Designing a minibinder against a PAAR motif protein

The target is a PAAR motif-containing protein from Micromonospora, or possibly one domain of it. The site is a strand near its C-terminus, together with the surrounding loops.

Target sequence: MAKVLISSSTVSCPAQGTVTPTGRPRLTVGGTPVVRLDGINGKTVSGCTTPTDPNTSSVQCQTVVSVGSAAGKLRVDGAGVALETSTGSTSGSQPTLSFTAGQSKLTAV

Starting binder, 76 residues: SNDDDLELAAEEEGNSLRIRREGDTYVFRLITANGVPRTFRAKSKAALARRIRRFFRGSTSPAAIGAEILINALLQ

Computed backbone of the complex, before any changes:
Amino acid sequence: MAKVLISSSTVSCPAQGTVTPTGRPRLTVGGTPVVRLDGINGKTVSGCTTPTDPNTSSVQCQTVVSVGSAAGKLRVDGAGVALETSTGSTSGSQPTLSFTAGQSKLTAV
Amino acid sequence: SNDDDLELAAEEEGNSLRIRREGDTYVFRLITANGVPRTFRAKSKAALARRIRRFFRGSTSPAAIGAEILINALLQ
């Protein structure tokens, strides 16, 4: 069981970068659409503080490059919803996304 | 079947609601904010949704709100 991500959920990299998810309006929690992983993948990362510097091999996050681990038992428009336990990575040198649903009303597997 | 191991849960203002697949049966459980339990069972998602909606008919309570979240998730 994990909390379902919604379009107002926090999706962030370790260095303060954030992603704005695209929701699917067919299912809402408190009026806010749920999110599938394809609403996160390929999105722009804003505000990452990691500098791009070849001398230190650091790279600022710019885009989400991979996502995984959607819900197996809750689907919207033919694909599983994103969960707090989902995975994701950015183009940056600190790539691992963190997901905070920001809602405790709906959980799924 | 994609419904093996189905589990959905909702929470609304201290009311705890859950739908699970248990064998060949869909089971709804509610524990109200005051700790009062309620259980409904049905052989299909549609039948369970109708049973839950009959129970909450016309209600705008937090438990009814949580129930609609779960029903809408169940029927996806």

All structures and binding effects described here come from computation, not from measurement.

At the start, the binder's first strand pairs with the target through backbone hydrogen bonds, joining binder E7, A9 and E11 to target V109, T107 and K105. Its second helix and tail rest against a largely hydrophobic patch that includes target L27, L74 and L106. Each step modifies the best design so far and is compared with it. Residues belong to the binder unless labelled as the target's.

1. Q: A9 shares a backbone hydrogen bond with target T107. Is the binder predicted to bind better with A to R at position 9? A: No, about the same, so the starting design stays. R9 keeps the bond and reaches target M1, while E7 loses its backbone bond to target V109. The gain and the loss may cancel.

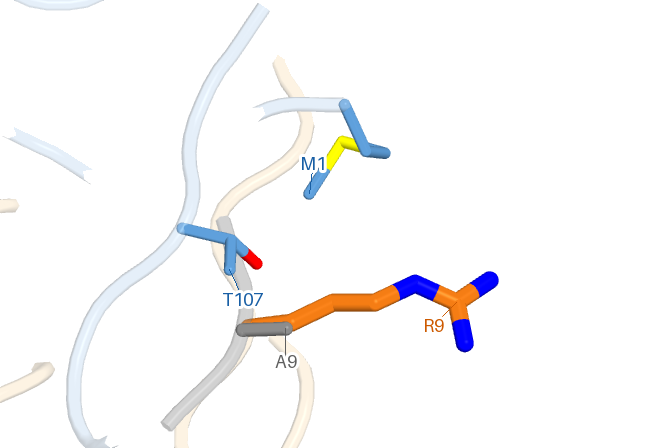
A to R at position 9 beside target M1 and T107, with the old side chain gray, the new one orange and target residues blue. Here and below, any dashes link polar atoms that lie close in one sampled model; only those that persist from model to model count as bonds in the text.

2. Q: Loop residue D5 grazes target K73 and V109, and A9 pairs with target T107. Is it correct that D to E at position 5 with A to F at position 9 should outperform the best design so far? A: Incorrect; it is predicted to underperform badly. The binder cannot be placed reliably, so no contacts explain the drop. An aromatic ring may crowd the paired strands.

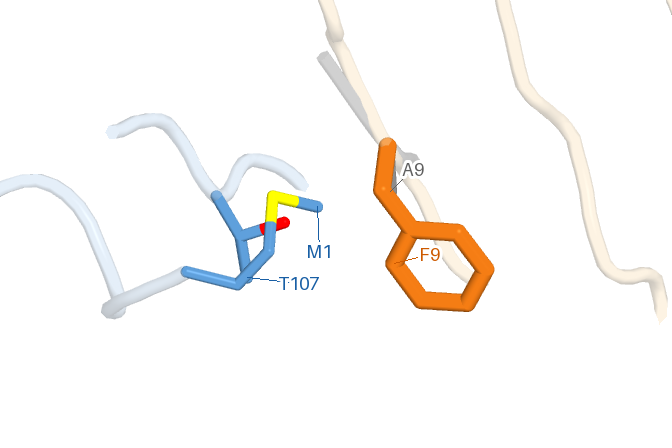
A to F at position 9, with target M1 and T107.

3. Q: T39, in the fourth strand, has no lasting target contact, while I69, in the second helix, touches target L106. Do T to V at position 39 and I to L at position 69 hurt or help predicted binding? A: They help, and both carry forward. L69 meets target V29 and K105 as well as L106, although A73 loosens from target L74. Leucine branches farther from the backbone and may fit this patch better. V39 stays off the interface but could stabilize its strand, so the credit cannot be divided.

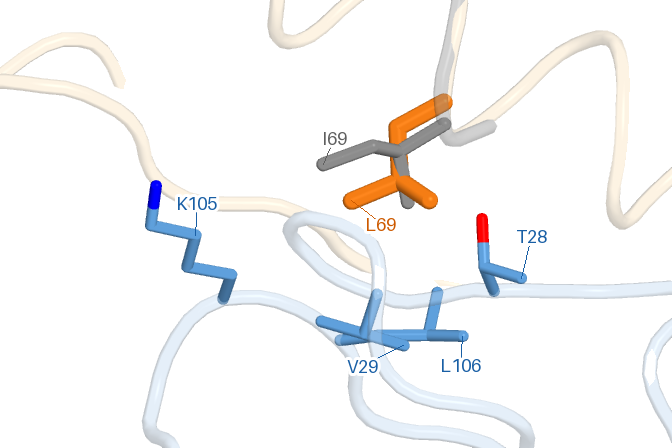
I to L at position 69, with target V29, K105 and L106.

4. Q: N2 makes a backbone hydrogen bond to target K73, and terminal Q76 rests on target L27 and L74. Would N to W at position 2 with Q to G at position 76 disrupt modelled binding? A: Yes, it weakens. W2 finds no stable contact, G76 makes only a backbone hydrogen bond to target R26, and E7 loses its bond to target V109. Glycine probably leaves the target's leucines uncovered, though either substitution could contribute.

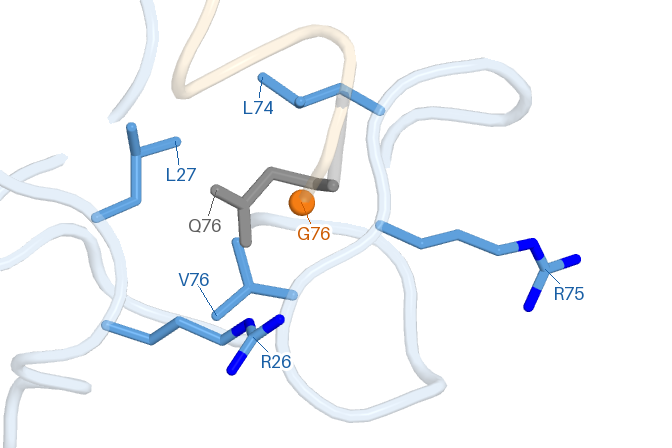
Q to G at position 76, with target R26, L27 and L74.

5. Q: A9 pairs with target T107, while E12 lies against target K105 and forms a salt bridge with it. What is the call on A to E at position 9 with E to M at position 12: keep, cut or indifferent? A: Cut; predicted binding worsens sharply. No dependable bound arrangement emerges. Methionine cannot form the salt bridge, which may be part of the cost.

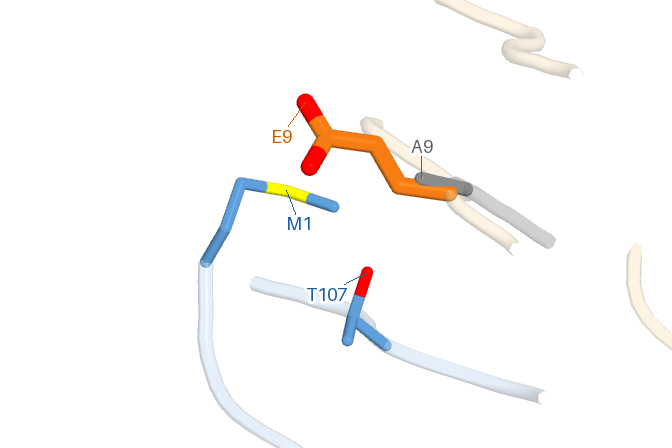
A to E at position 9, overlaid on the earlier pose, with target M1 and T107.

6. Q: A9 and E12 again start out holding target T107 and K105. Is the variant with A to Q at position 9 and E to D at position 12 predicted to be the better binder? A: No, far worse. Q9 adds contact with target M1 and further hydrogen bonding to target T107. D12 keeps the salt bridge but loses the packing, and E7 lets go of target V109. Charge alone may be insufficient at position 12, or Q9 may unsettle the strand.

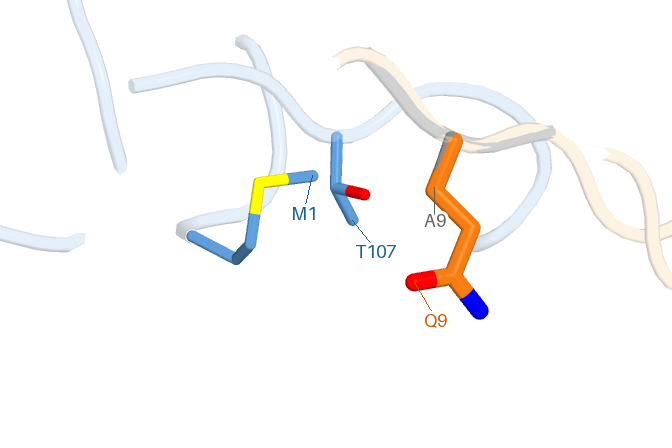
A to Q at position 9, with target M1 and T107.

7. Q: A9 bonds to target T107, and helix residue A73 just brushes target L27, L74 and L106. Is binding expected to be better with A to Y at position 9 and A to L at position 73? A: No, much worse. The binder's placement becomes uncertain. Both substitutions add bulk in place of a methyl group, so crowding at either site is plausible.

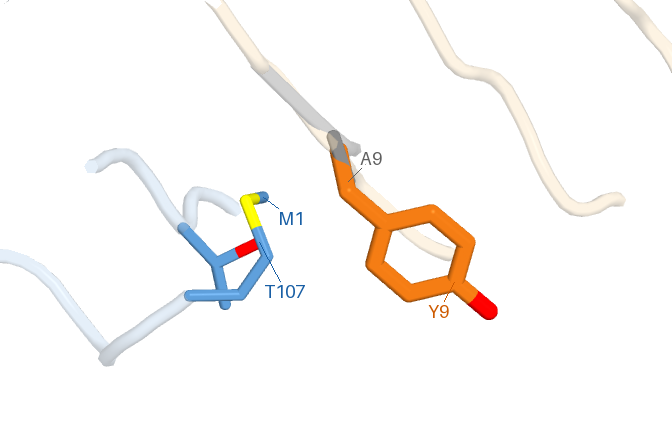
A to Y at position 9, overlaid on the earlier pose, with target M1 and T107.

8. Q: A9 pairs with target T107, and E12 bridges to target K105. Is it correct that A to E at position 9 with E to A at position 12 should outperform the best design so far? A: Incorrect; computed binding falls far short. As in step 5, no reliable complex appears. Both variants introduce E9 and remove the salt bridge at position 12, so those possible causes remain entangled.

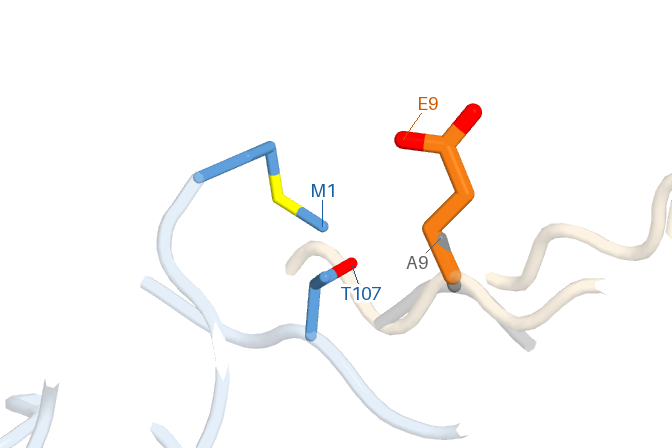
A to E at position 9, overlaid on the earlier pose, near target M1 and T107.

9. Q: D5 skims target K73 and V109, while E7 touches target M1 and V109 and bonds to the latter's backbone. Do D to W at position 5 and E to I at position 7 hurt or help predicted binding? A: They hurt. W5 makes no lasting contact. I7 keeps the backbone bond but now leans on target K73, which N2 and L6 release as L6 moves to target M1. The rearranged loop or the unengaged tryptophan may be responsible.

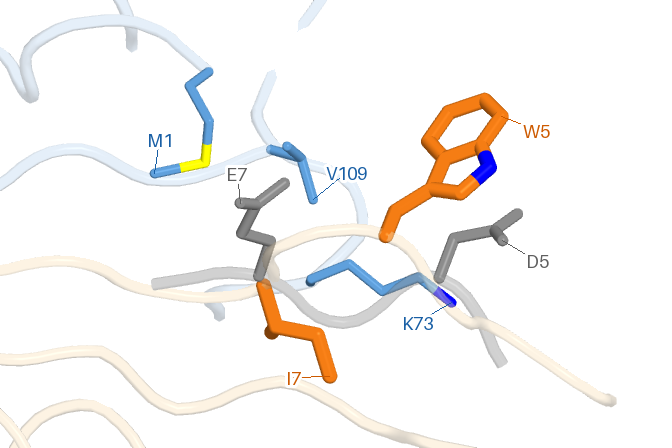
D to W at position 5 and E to I at position 7, with target M1, K73 and V109.

10. Q: A9 pairs with target T107, and R18, in the second strand, has no regular target contact. Would A to S at position 9 with R to V at position 18 disrupt modelled binding? A: Yes, severely. S9 keeps the bond and V18 stays off the interface, yet E7 loses target V109 and L8 loses target L74. The effect seems indirect, since the substituted residues' own contacts do not explain it.

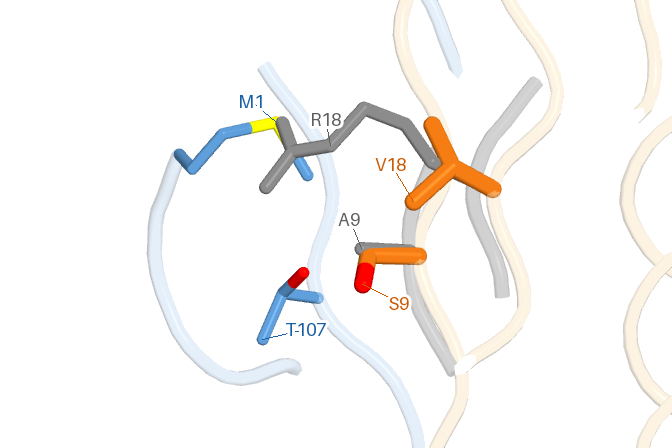
A to S at position 9 and R to V at position 18, with target M1 and T107.

11. Q: E7 touches target M1 and V109, with a backbone bond to the latter. What is the call on E to Q at position 7: keep, cut or indifferent? A: Keep; predicted binding improves, and Q7 carries forward. Its contacts are unchanged. Target V109 ends the chain shown, so a neutral amide may avoid repulsion from the terminal carboxylate, or simply cost less to bury.

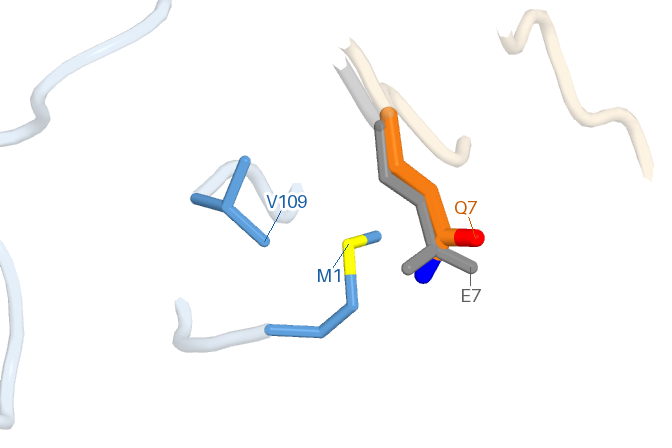
E to Q at position 7, with target M1 and V109.

12. Q: With Q7 in place, A9 still pairs with target T107. Is the variant with A to R at position 9 predicted to be the better binder here? A: No, worse. R9 keeps the bond and touches target M1, while A73 gains target L27 and Q76 loses target L74. This substitution is neutral in step 1, so its effect appears to depend on the surrounding sequence.

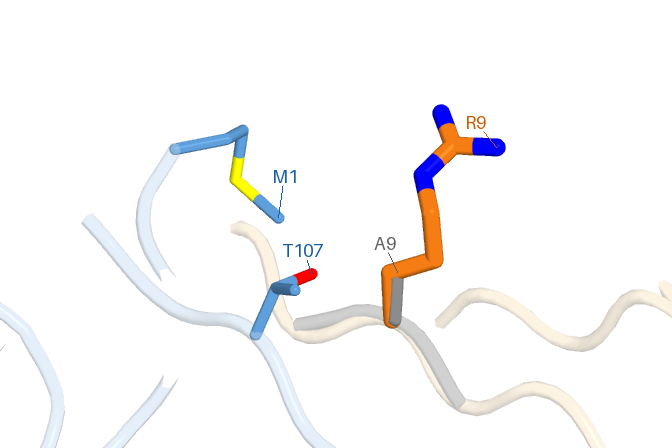
A to R at position 9, with target M1 and T107.

13. Q: Q7 touches target M1 and V109 and bonds to the latter, while A9 pairs with target T107. Is binding expected to be better with Q to L at position 7 and A to R at position 9? A: Yes, better, and both carry forward. L7 trades the old contacts for target K73. R9 keeps its backbone bond, and L6 takes up target M1. Only L7 separates this variant from step 12, so leucine is favored over glutamine when R9 is present, perhaps because it suits the hydrocarbon stem of the target lysine.

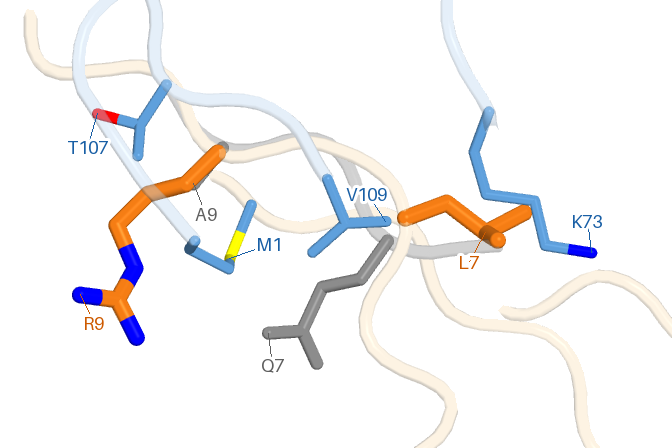
Q to L at position 7 and A to R at position 9, with target M1, K73, T107 and V109.

14. Q: L8 sits against target L74 and A108, and E11 pairs with the backbone of target K105. Is it correct that L to S at position 8 with E to L at position 11 should outperform the best design so far? A: Incorrect; it is predicted to do far worse. No trustworthy binding mode is found. Small, polar serine probably removes a hydrophobic anchor, though L11 may also contribute.

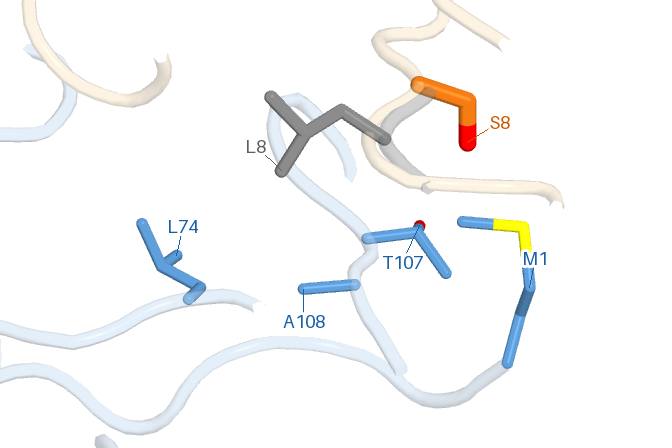
L to S at position 8, overlaid on the earlier pose, with target L74 and A108.

15. Q: E12 holds target K105 by packing and a salt bridge, and A73 touches target L27. Do E to Q at position 12 and A to V at position 73 hurt or help predicted binding? A: They hurt greatly. The complex is too uncertain to read. Glutamine lacks the bridging charge, and valine is bulkier and less suited to a helix than alanine, so either could be the cause.

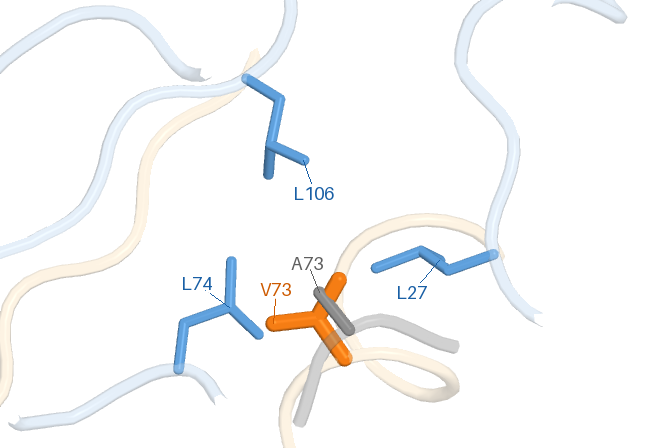
A to V at position 73, with target L27, L74 and L106.

16. Q: L7 leans on target K73, and R20, in the second strand, has no persistent target contact. Would L to E at position 7 with R to T at position 20 disrupt modelled binding? A: Yes, badly. E7 turns to target M1, which L6 releases, and T20 stays off the interface. N2 regains its bond to target K73, but Q76 loses target L74. A penalty for negative charge at position 7 would agree with step 11, although T20 is not tested separately.

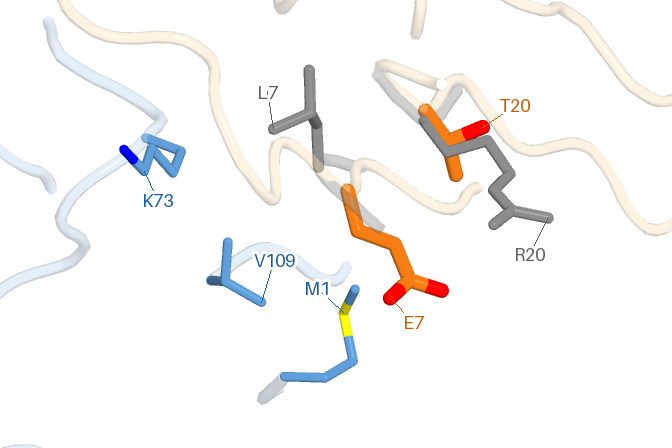
L to E at position 7 and R to T at position 20, with target M1, K73 and V109.

17. Q: R9 pairs with target T107, and L69 nestles against target V29, K105 and L106. What is the call on R to E at position 9 with L to A at position 69: keep, cut or indifferent? A: Cut; predicted binding drops steeply. As with the other E9 variants, the binder has no reliable placement. Alanine may also leave a gap where leucine covers the hydrophobic patch.

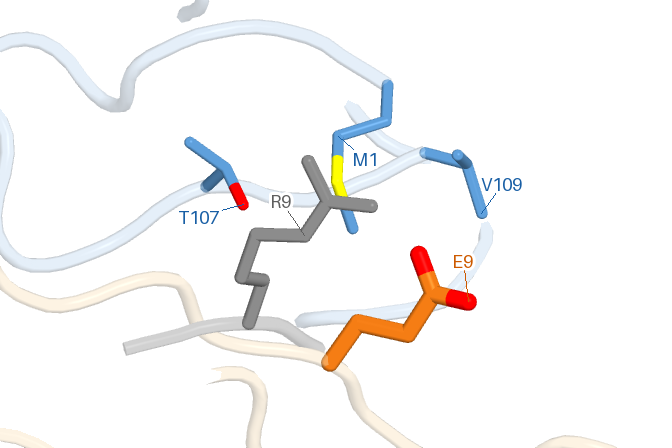
R to E at position 9, with target M1, T107 and V109.

18. Q: L7 touches target K73, and R9 bonds to target T107. Is the variant with L to E at position 7 and R to W at position 9 predicted to be the better binder? A: No, far worse. W9 keeps the backbone bond, and both new residues meet target M1 while L6 loses it. The returning negative charge, the bulky ring or both may be responsible.

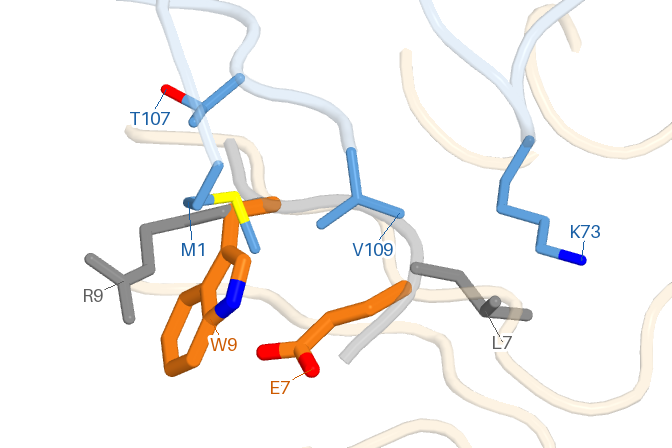
L to E at position 7 and R to W at position 9, with target M1, K73, T107 and V109.

The best design overall comes from step 13. It differs from the start by L7, R9, V39 and L69, has a confidently modelled interface, and is predicted to bind far better.

Final binder: SNDDDLLLRAEEEGNSLRIRREGDTYVFRLITANGVPRVFRAKSKAALARRIRRFFRGSTSPAAIGAELLINALLQ

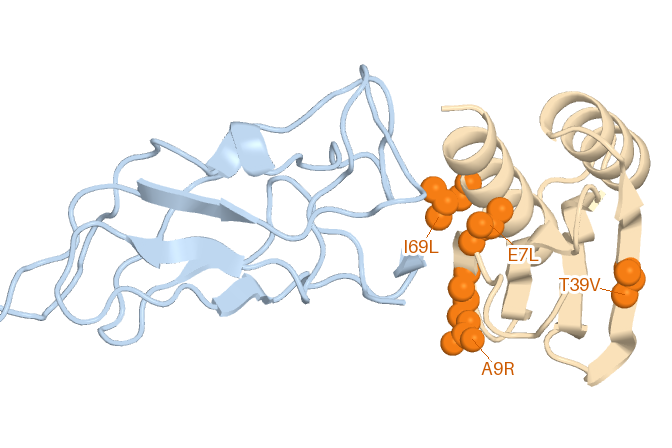
The final complex, with the target pale blue, the binder pale orange and side chains that differ from the start as orange spheres.

The predictions favor a binder strand that pairs with target T107 and K105 through the backbone at positions 9 and 11. Along it, they favor leucine at position 8 against target L74 and A108, and glutamate at position 12, which has both the charge and the reach for target K105. Position 7 does better uncharged, and best as leucine on target K73, alongside R9 and with L6 on target M1. Arginine at position 9 brings no gain by itself. In the helix and tail, the preferred residues are leucine at position 69 against target V29, K105 and L106, a small alanine at position 73, and glutamine at position 76 covering target R26, L27, L74 and V76.

The predictions argue against acidic residues at positions 7 and 9, aromatic rings at position 9, replacing E12, enlarging A73, and trimming L8, L69 or Q76. Most of these warnings come from paired substitutions, so they apply more firmly to the combinations than to any single residue.